# A helical minibinder against a Foxunavirus tail assembly protein

The starting design is a 91-residue minibinder that lays its third helix across the target, a phage tail assembly protein from Foxunavirus.

Target sequence: MNDNKLPDYLTESEGSVNIKLSRQADIAGAKVQTLKMREPLVRDDEAAQLSANGNGTAYEMTLFANLLDVSVDDLRNLTTRDYRRIAAAYGRFTD

Starting binder sequence: MDREKLKRKIEKLLERLERIEERVEELDIKDKEMKEKRLGRFEEAKREIKELLEEIDDEEDLWAIYEEYVHLRIHVHSYAWLLRKLEREMQ

This is the structural model for those sequences.
Amino acid sequence: MNDNKLPDYLTESEGSVNIKLSRQADIAGAKVQTLKMREPLVRDDEAAQLSANGNGTAYEMTLFANLLDVSVDDLRNLTTRDYRRIAAAYGRFTD
Amino acid sequence: MDREKLKRKIEKLLERLERIEERVEELDIKDKEMKEKRLGRFEEAKREIKELLEEIDDEEDLWAIYEEYVHLRIHVHSYAWLLRKLEREMQ
Repeated sequence: MNDNKLPDYLTESEGSVNIKLSRQADIAGAKVQTLKMREPLVRDDEAAQLSANGNGTAYEMTLFANLLDVSVDDLRNLTTRDYRRIAAAYGRFTD
Repeated sequence: MDREKLKRKIEKLLERLERIEERVEELDIKDKEMKEKRLGRFEEAKREIKELLEEIDDEEDLWAIYEEYVHLRIHVHSYAWLLRKLEREMQ
């Protein structure tokens, strides 16, 4: 991961990562082909941990929804392929 | 993508989960049903990490391995938080 190369669906910018989806997704009633994940802060992690109370899936979904500024339902409607792209984007911030 | 570096990250993740499991086992948790449920989830996660270690040697798409690694790392991080919470409650 510490390489200069990214998978073809990620583009880094200052303080965020853009994610190209493999197909259009419905986000807040709009069709989109990309999502943008902001850099996680300590308070983002703290909030997700408290909300999830040790449930790994709830922690992940809450954290990603906050960082992407989408709803958990929006995440649940993504293909598993696109959801895994989001996980890779998160990995860019954490080494 | 460096296969050996990614493999080492996955190995370290397994070690971290094993340490979390050991510490949870040692706690005198009164709610035995909750303890058993959490340990079952740790065992499932360990199995998934071990499967990923088996796949990485032959998998050409290392980004697919990395995606799964990040997913598993996030869950282990949640388990580490749970361990710290349980330890505070037992003081």

Near the beginning of this helix, binder W63 rests on target L6 and P7, Y66 and V70 cover target G91, and E67 forms a salt bridge with target R84. In the middle, binder I74 sits against target Y59, E60, F64 and Y90, while H71 and H75 hydrogen-bond to target E60. Farther along, binder W81 and L82 meet the target loop around G54, which R38 also reaches from the second helix.

All structures and outcomes described here are computed, and none is an experimental measurement. Each step mutates the parent, meaning the best design so far.

## The binder's first helix and the target's N-terminus

Step 1 combines M1→Y and R41→L, and is predicted to be strongly deleterious. The tyrosine lies against target M1 and D3, but the backbone hydrogen bond that the methionine made to target D3 is gone. Binder position 41 has no stable contact before or after. These modest changes hardly explain so large a loss.

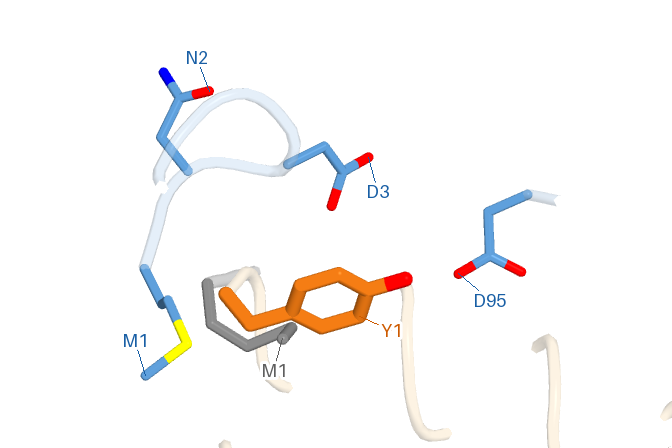
M1→Y near target M1, N2, D3 and D95, with the old side chain in gray, the new one in orange and target residues in blue. Only one of the repeated predictions is pictured each time, with dashes for its possible hydrogen bonds; some don't hold up in repeat predictions, and the text doesn't count them.

In step 2, K5→Y with K85→E gives a large predicted loss. Binder position 5 trades a glancing contact with target N2 for packing against target M1, and position 85 drops its faint contact with target N53. Binder R38 also loses its hydrogen bonds to the backbone of target N53 and G54, and H75 leaves target T57. A looser hold on this loop may outweigh the new aromatic contact.

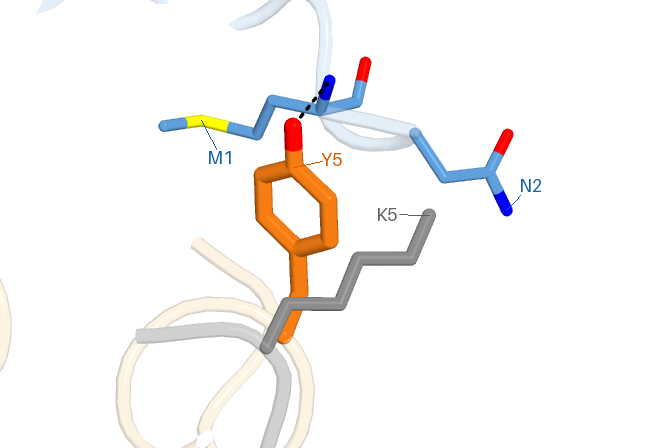
K5→Y beside target M1 and N2.

## Along the third helix

Step 3, E67→A, is strongly favored by the calculation, and this design becomes the parent. The glutamate had a hydrogen bond to target Y9 and a salt bridge with target R84, whereas alanine simply rests against that arginine. Elsewhere, binder W63 gains target R92 and K85 hydrogen-bonds to target N53, although R38 loses its bond there. Perhaps the salt bridge does not repay the cost of stripping water from a carboxylate, or the smaller residue lets the helix settle better.

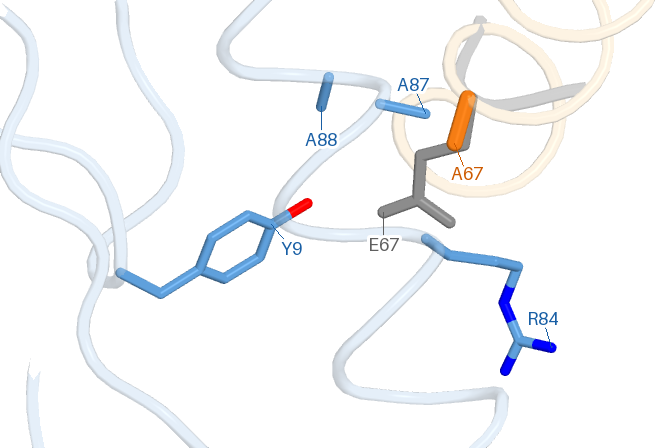
E67→A among target Y9, R84, A87 and A88.

With M1→Y and Y66→W, step 4 is less likely to bind, by the model. Binder position 1 loses touch with the target. The tryptophan covers the same target residues as the tyrosine (M1, A88, G91 and D95), but exchanges hydrogen bonds to target D95 and the G91 backbone for a bond to the A88 backbone. Binder K9 gains a salt bridge with target D95, while R73 loses its bond to target T94. The tyrosine hydroxyl may suit this site better, though either mutation could be responsible.

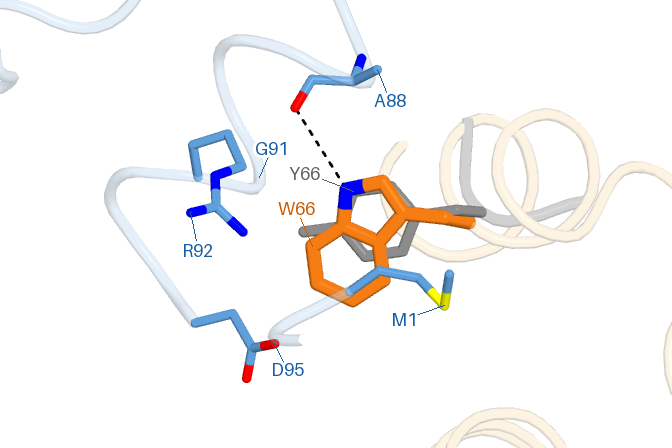
Y66→W against target M1, A88, G91, R92 and D95.

H75→T, in step 5, is predicted to be deleterious. The histidine lies over target G56 and T57 and hydrogen-bonds to target E60, while threonine makes no lasting contact. It is probably too short to span the gap.

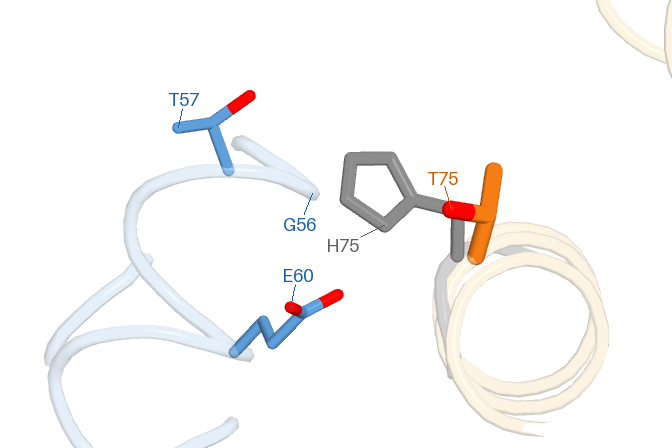
H75→T facing target G56, T57 and E60.

Step 6 introduces S78→P, which the calculation strongly disfavors. Proline adds target G54 and G56 to the serine's contact with target Y59, and binder W63 gains a bond to the backbone of target K5. However, binder R38 releases target G54 and W81 leaves target L50. Proline lacks the amide hydrogen that a helix needs, so it plausibly distorts the main binding element.

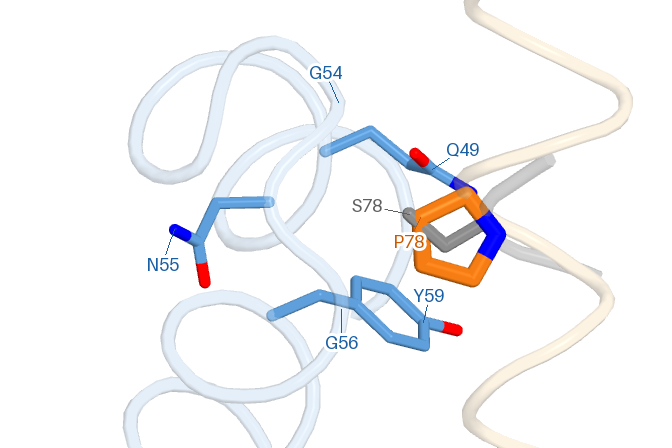
S78→P near target Q49, G54, N55, G56 and Y59.

Step 7 pairs H71→Y with R73→K, for a large predicted loss. The tyrosine touches target E60 without the histidine's hydrogen bond. The lysine keeps the arginine's bond to target T94 but not its salt bridge with target D95. Leaving the E60 carboxylate short of a partner is a plausible cause, but the two effects cannot be separated.

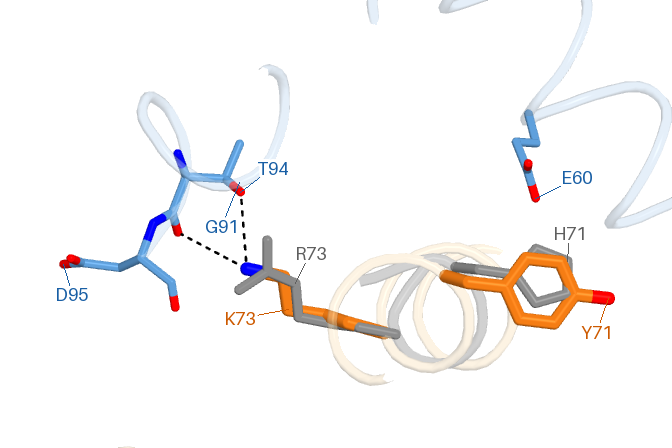
R73→K and H71→Y with target E60, G91, T94 and D95.

In step 8, R73→M with L82→F is predicted to be beneficial, and both mutations pass into the new parent. Methionine packs against target T94 in place of the arginine's polar links to target T94 and D95. Phenylalanine extends the leucine's contact with target G54 to N53. Binder K9 now pairs with target D95, V70 reaches target Y90, and R38 lies against target G54. Broader packing may explain the gain, and the salt bridge from position 73 appears dispensable.

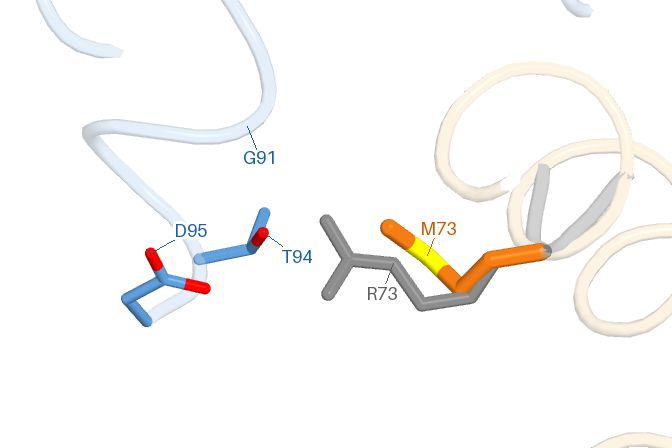
R73→M beside target G91, T94 and D95.

## The target's G54 loop and the surface around Y90

R41→Y, in step 9, is predicted to be neutral and is not retained. The arginine only grazes target G54, and the tyrosine only grazes target G54 and N55, so neither seems to contribute much.

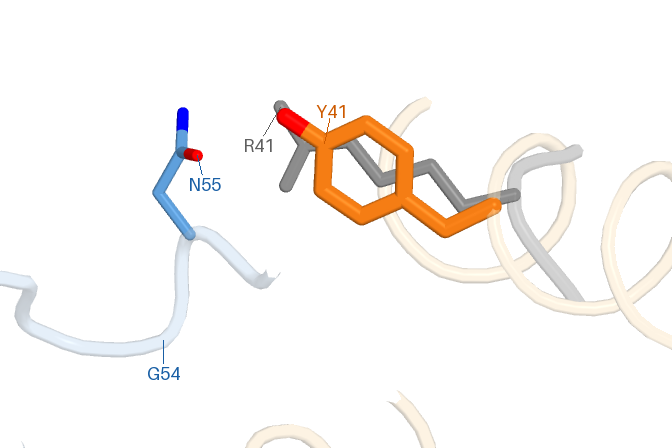
R41→Y near target G54 and N55.

Step 10, A67→E with I74→F, is much less likely to bind, by the model. The glutamate restores the salt bridge with target R84, and phenylalanine adds target L63 to the isoleucine's contacts. Other contacts form, including binder H71 against target Y83, but R38 loses target G54 and W63 loses target L6. The ring may be too bulky for its site. However, step 3 already shows a strong predicted preference for alanine at 67, so the reversion alone could account for the loss.

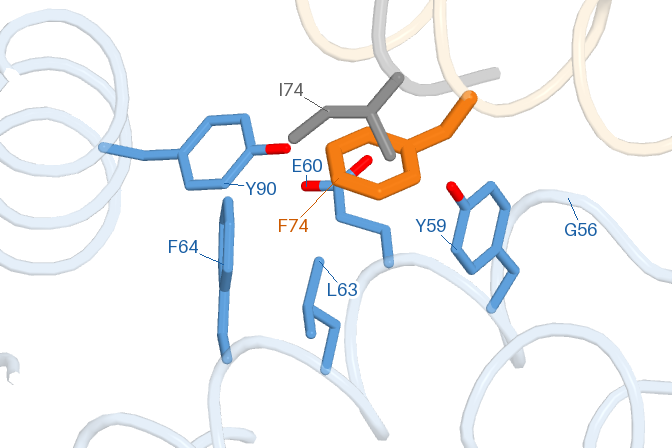
I74→F among target G56, Y59, E60, L63, F64 and Y90.

V70→Q and F82→H together make step 11 strongly deleterious in the prediction. Glutamine hydrogen-bonds to target T94 and keeps target G91, but gives up the valine's packing on target A87 and Y90. Histidine stays against target N53 and G54 and adds hydrogen bonds to target Q49 and G54. Further polar bonds appear nearby, while binder R38 leaves target G54 and H77 leaves target Y59. The added hydrogen bonds, which must compete with water, apparently fail to make up for the lost packing.

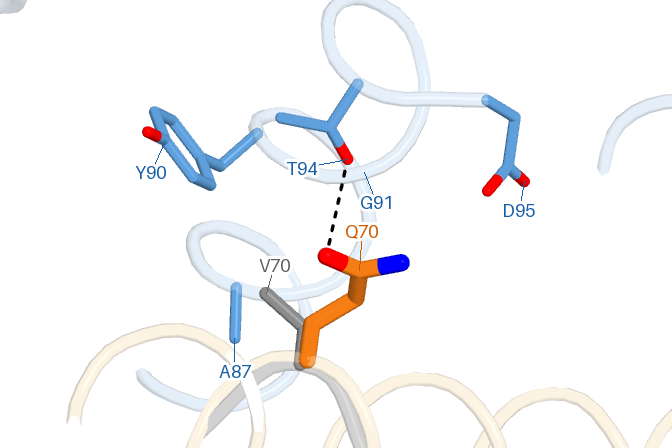
V70→Q with target A87, Y90, G91, T94 and D95.

Step 12 makes R3→V and Y66→V, and the predicted loss is large. Binder position 3 stays clear of the target with either residue. At 66, valine scarcely reaches target A88 and G91, and the tyrosine's broad packing and hydrogen bonds vanish. Binder R38 and W63 also lose target G54 and R92, respectively. Removing the ring is the likelier cause, since the small target residues here leave room that valine cannot fill.

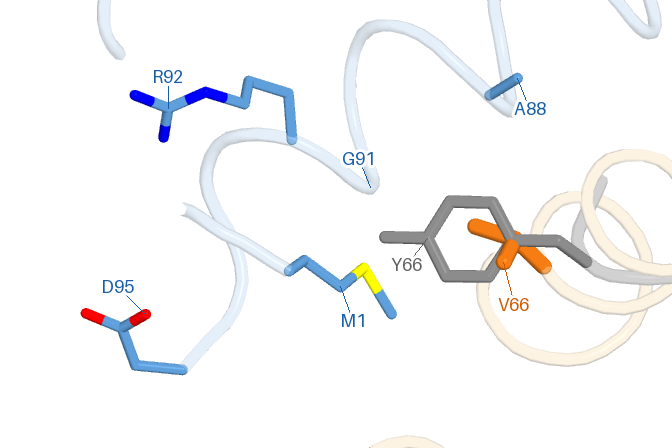
Y66→V opposite target M1, A88, G91, R92 and D95.

The calculation disfavors step 13, R38→E with M73→R. Glutamate loses the arginine's hold on target G54, as expected if that bond requires a side-chain donor. At 73, arginine recovers its links to target T94 and D95, but binder V70 slips off target Y90 and F82 off target N53. The restored salt bridge is not enough to offset the other changes.

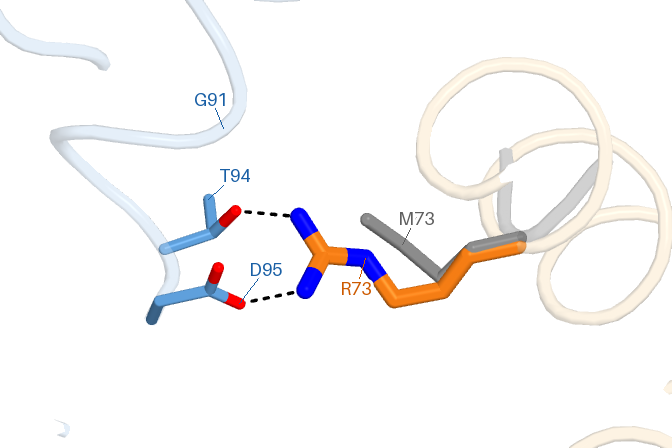
M73→R beside target G91, T94 and D95.

Step 14, D2→T with Y79→F, brings no clear predicted change, so the parent stays. Binder position 2 replaces a faint contact with target N2 by a backbone hydrogen bond to target D3. Position 79 loses its marginal contact with target G54, and binder F82 leaves target N53. These peripheral changes may be minor or may cancel.

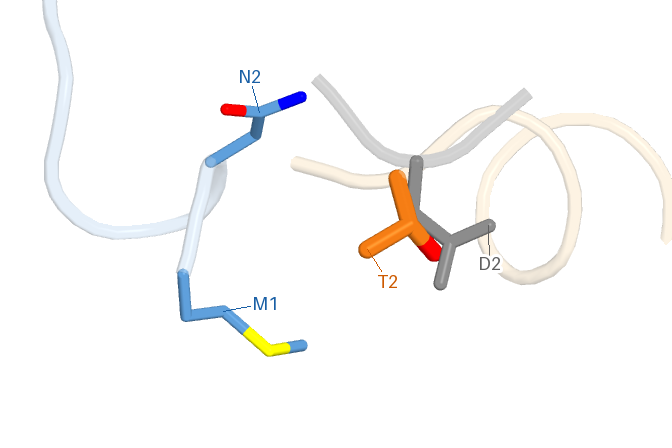
D2→T near target M1 and N2.

## Around target E60 and the neighboring loop

In step 15, R38→Q with I74→T yields a predicted gain and becomes the parent. Glutamine keeps the hydrogen bond to the target G54 backbone, though not the arginine's packing. Threonine preserves the isoleucine's contacts with target Y59, E60, F64 and Y90, and adds a hydrogen bond to E60. Binder R41 now engages target G54 and N55, and H71 packs against target E60, while W81 leaves target N53. Threonine's methyl and hydroxyl seem well matched to a site that is part aromatic and part acidic, although the credit belongs to the pair of mutations.

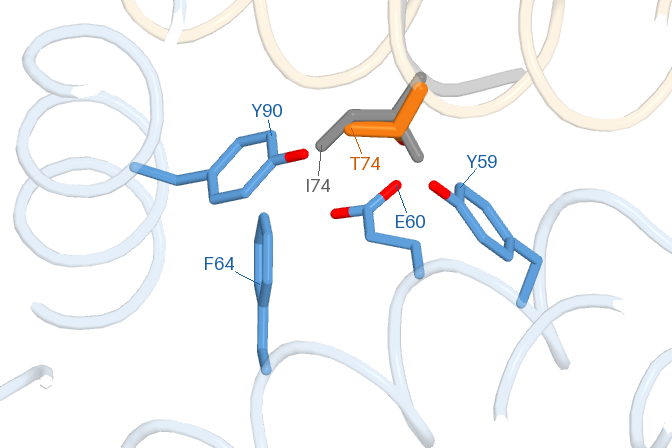
I74→T among target Y59, E60, F64 and Y90.

Step 16, R41→M, is neutral by the model and is not carried forward. Methionine keeps the contact with target N55 but cannot hydrogen-bond to the target G54 backbone. That bond seems expendable, perhaps because binder Q38 also serves this residue.

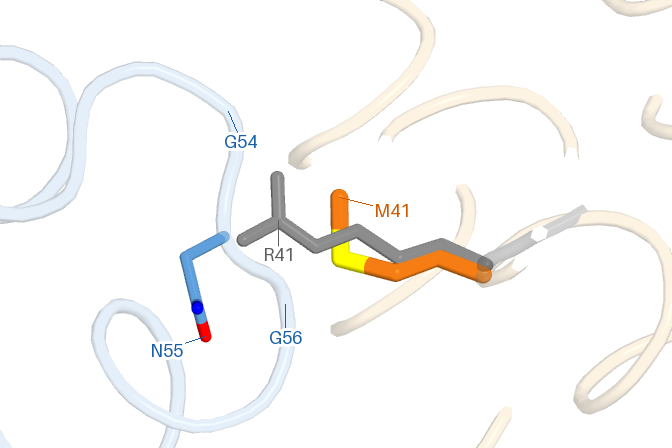
R41→M next to target G54, N55 and G56.

T74→N, in step 17, is predicted to make little difference, and threonine remains. Asparagine also hydrogen-bonds to target E60 and touches target Y59 and Y90, but misses target F64. Binder H75 loses target E60 and Y79 loses target G56, while H77 gains a bond to target Q49. Either small polar residue appears able to serve here.

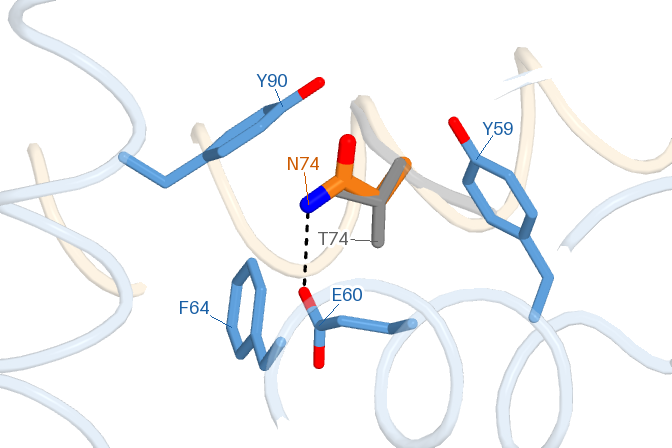
T74→N with target Y59, E60, F64 and Y90.

Step 18 combines T74→L and F82→T, and is predicted to be deleterious. Leucine touches the same target residues as threonine but cannot hydrogen-bond to target E60. At 82, threonine only brushes target G54, where the ring covered both N53 and G54. Binder W81 regains target N53, but Q38, R41 and V70 lose contacts with target G54, N55 and G91, respectively. The missing hydroxyl and the uncovered loop could both contribute.

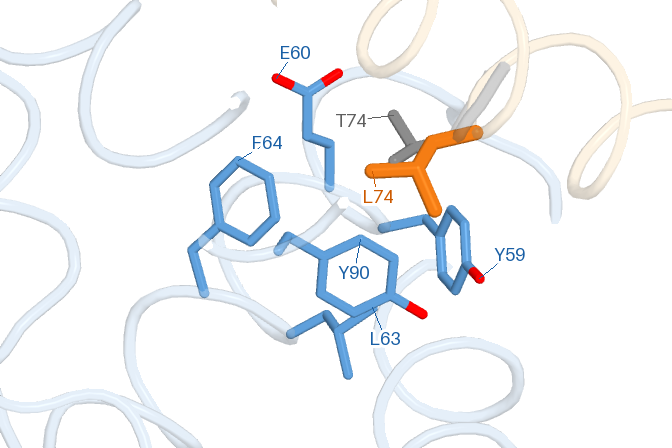
T74→L among target Y59, E60, L63, F64 and Y90.

## The resulting interface

The best design overall is that of step 15, which carries R38→Q, E67→A, R73→M, I74→T and L82→F. By the model, it is much more likely to bind than the starting design, and its interface is predicted with confidence.

Final binder sequence: MDREKLKRKIEKLLERLERIEERVEELDIKDKEMKEKQLGRFEEAKREIKELLEEIDDEEDLWAIYAEYVHLMTHVHSYAWFLRKLEREMQ

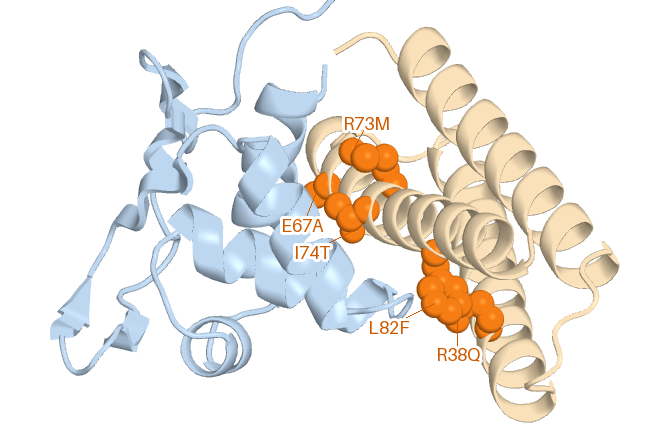
The whole final complex, with the target in pale blue, the binder in pale orange and side chains that differ from the start as orange spheres.

The predictions favor an unbroken third helix that matches each patch of the target in turn. Over target A87, A88, Y90 and G91, they favor tyrosine at binder position 66 and a compact nonpolar residue at 70, flanked by W63 against target L6, P7 and R92. Opposite target R84, alanine at 67 is strongly preferred to glutamate. Around target E60, they favor hydrogen-bond donors: histidines at 71 and 75, and a small polar residue, threonine or asparagine, at 74. Methionine at 73 suits target T94. Near the target's G54 loop, the favored design has phenylalanine at 82 and a donor at 38, with W81 resting on target Q49 and L50. Position 41 tolerates some variation.

Only the preferences at 67, 75 and 78, the equivalence of threonine and asparagine at 74, and the tolerance at 41 rest on single mutations. The other tested preferences are inferred from pairs. With that caution, the predictions argue against proline at 78, glutamate at 38 or 67, short side chains at 66, 75 or 82, and giving up nonpolar packing merely to add hydrogen bonds or salt bridges.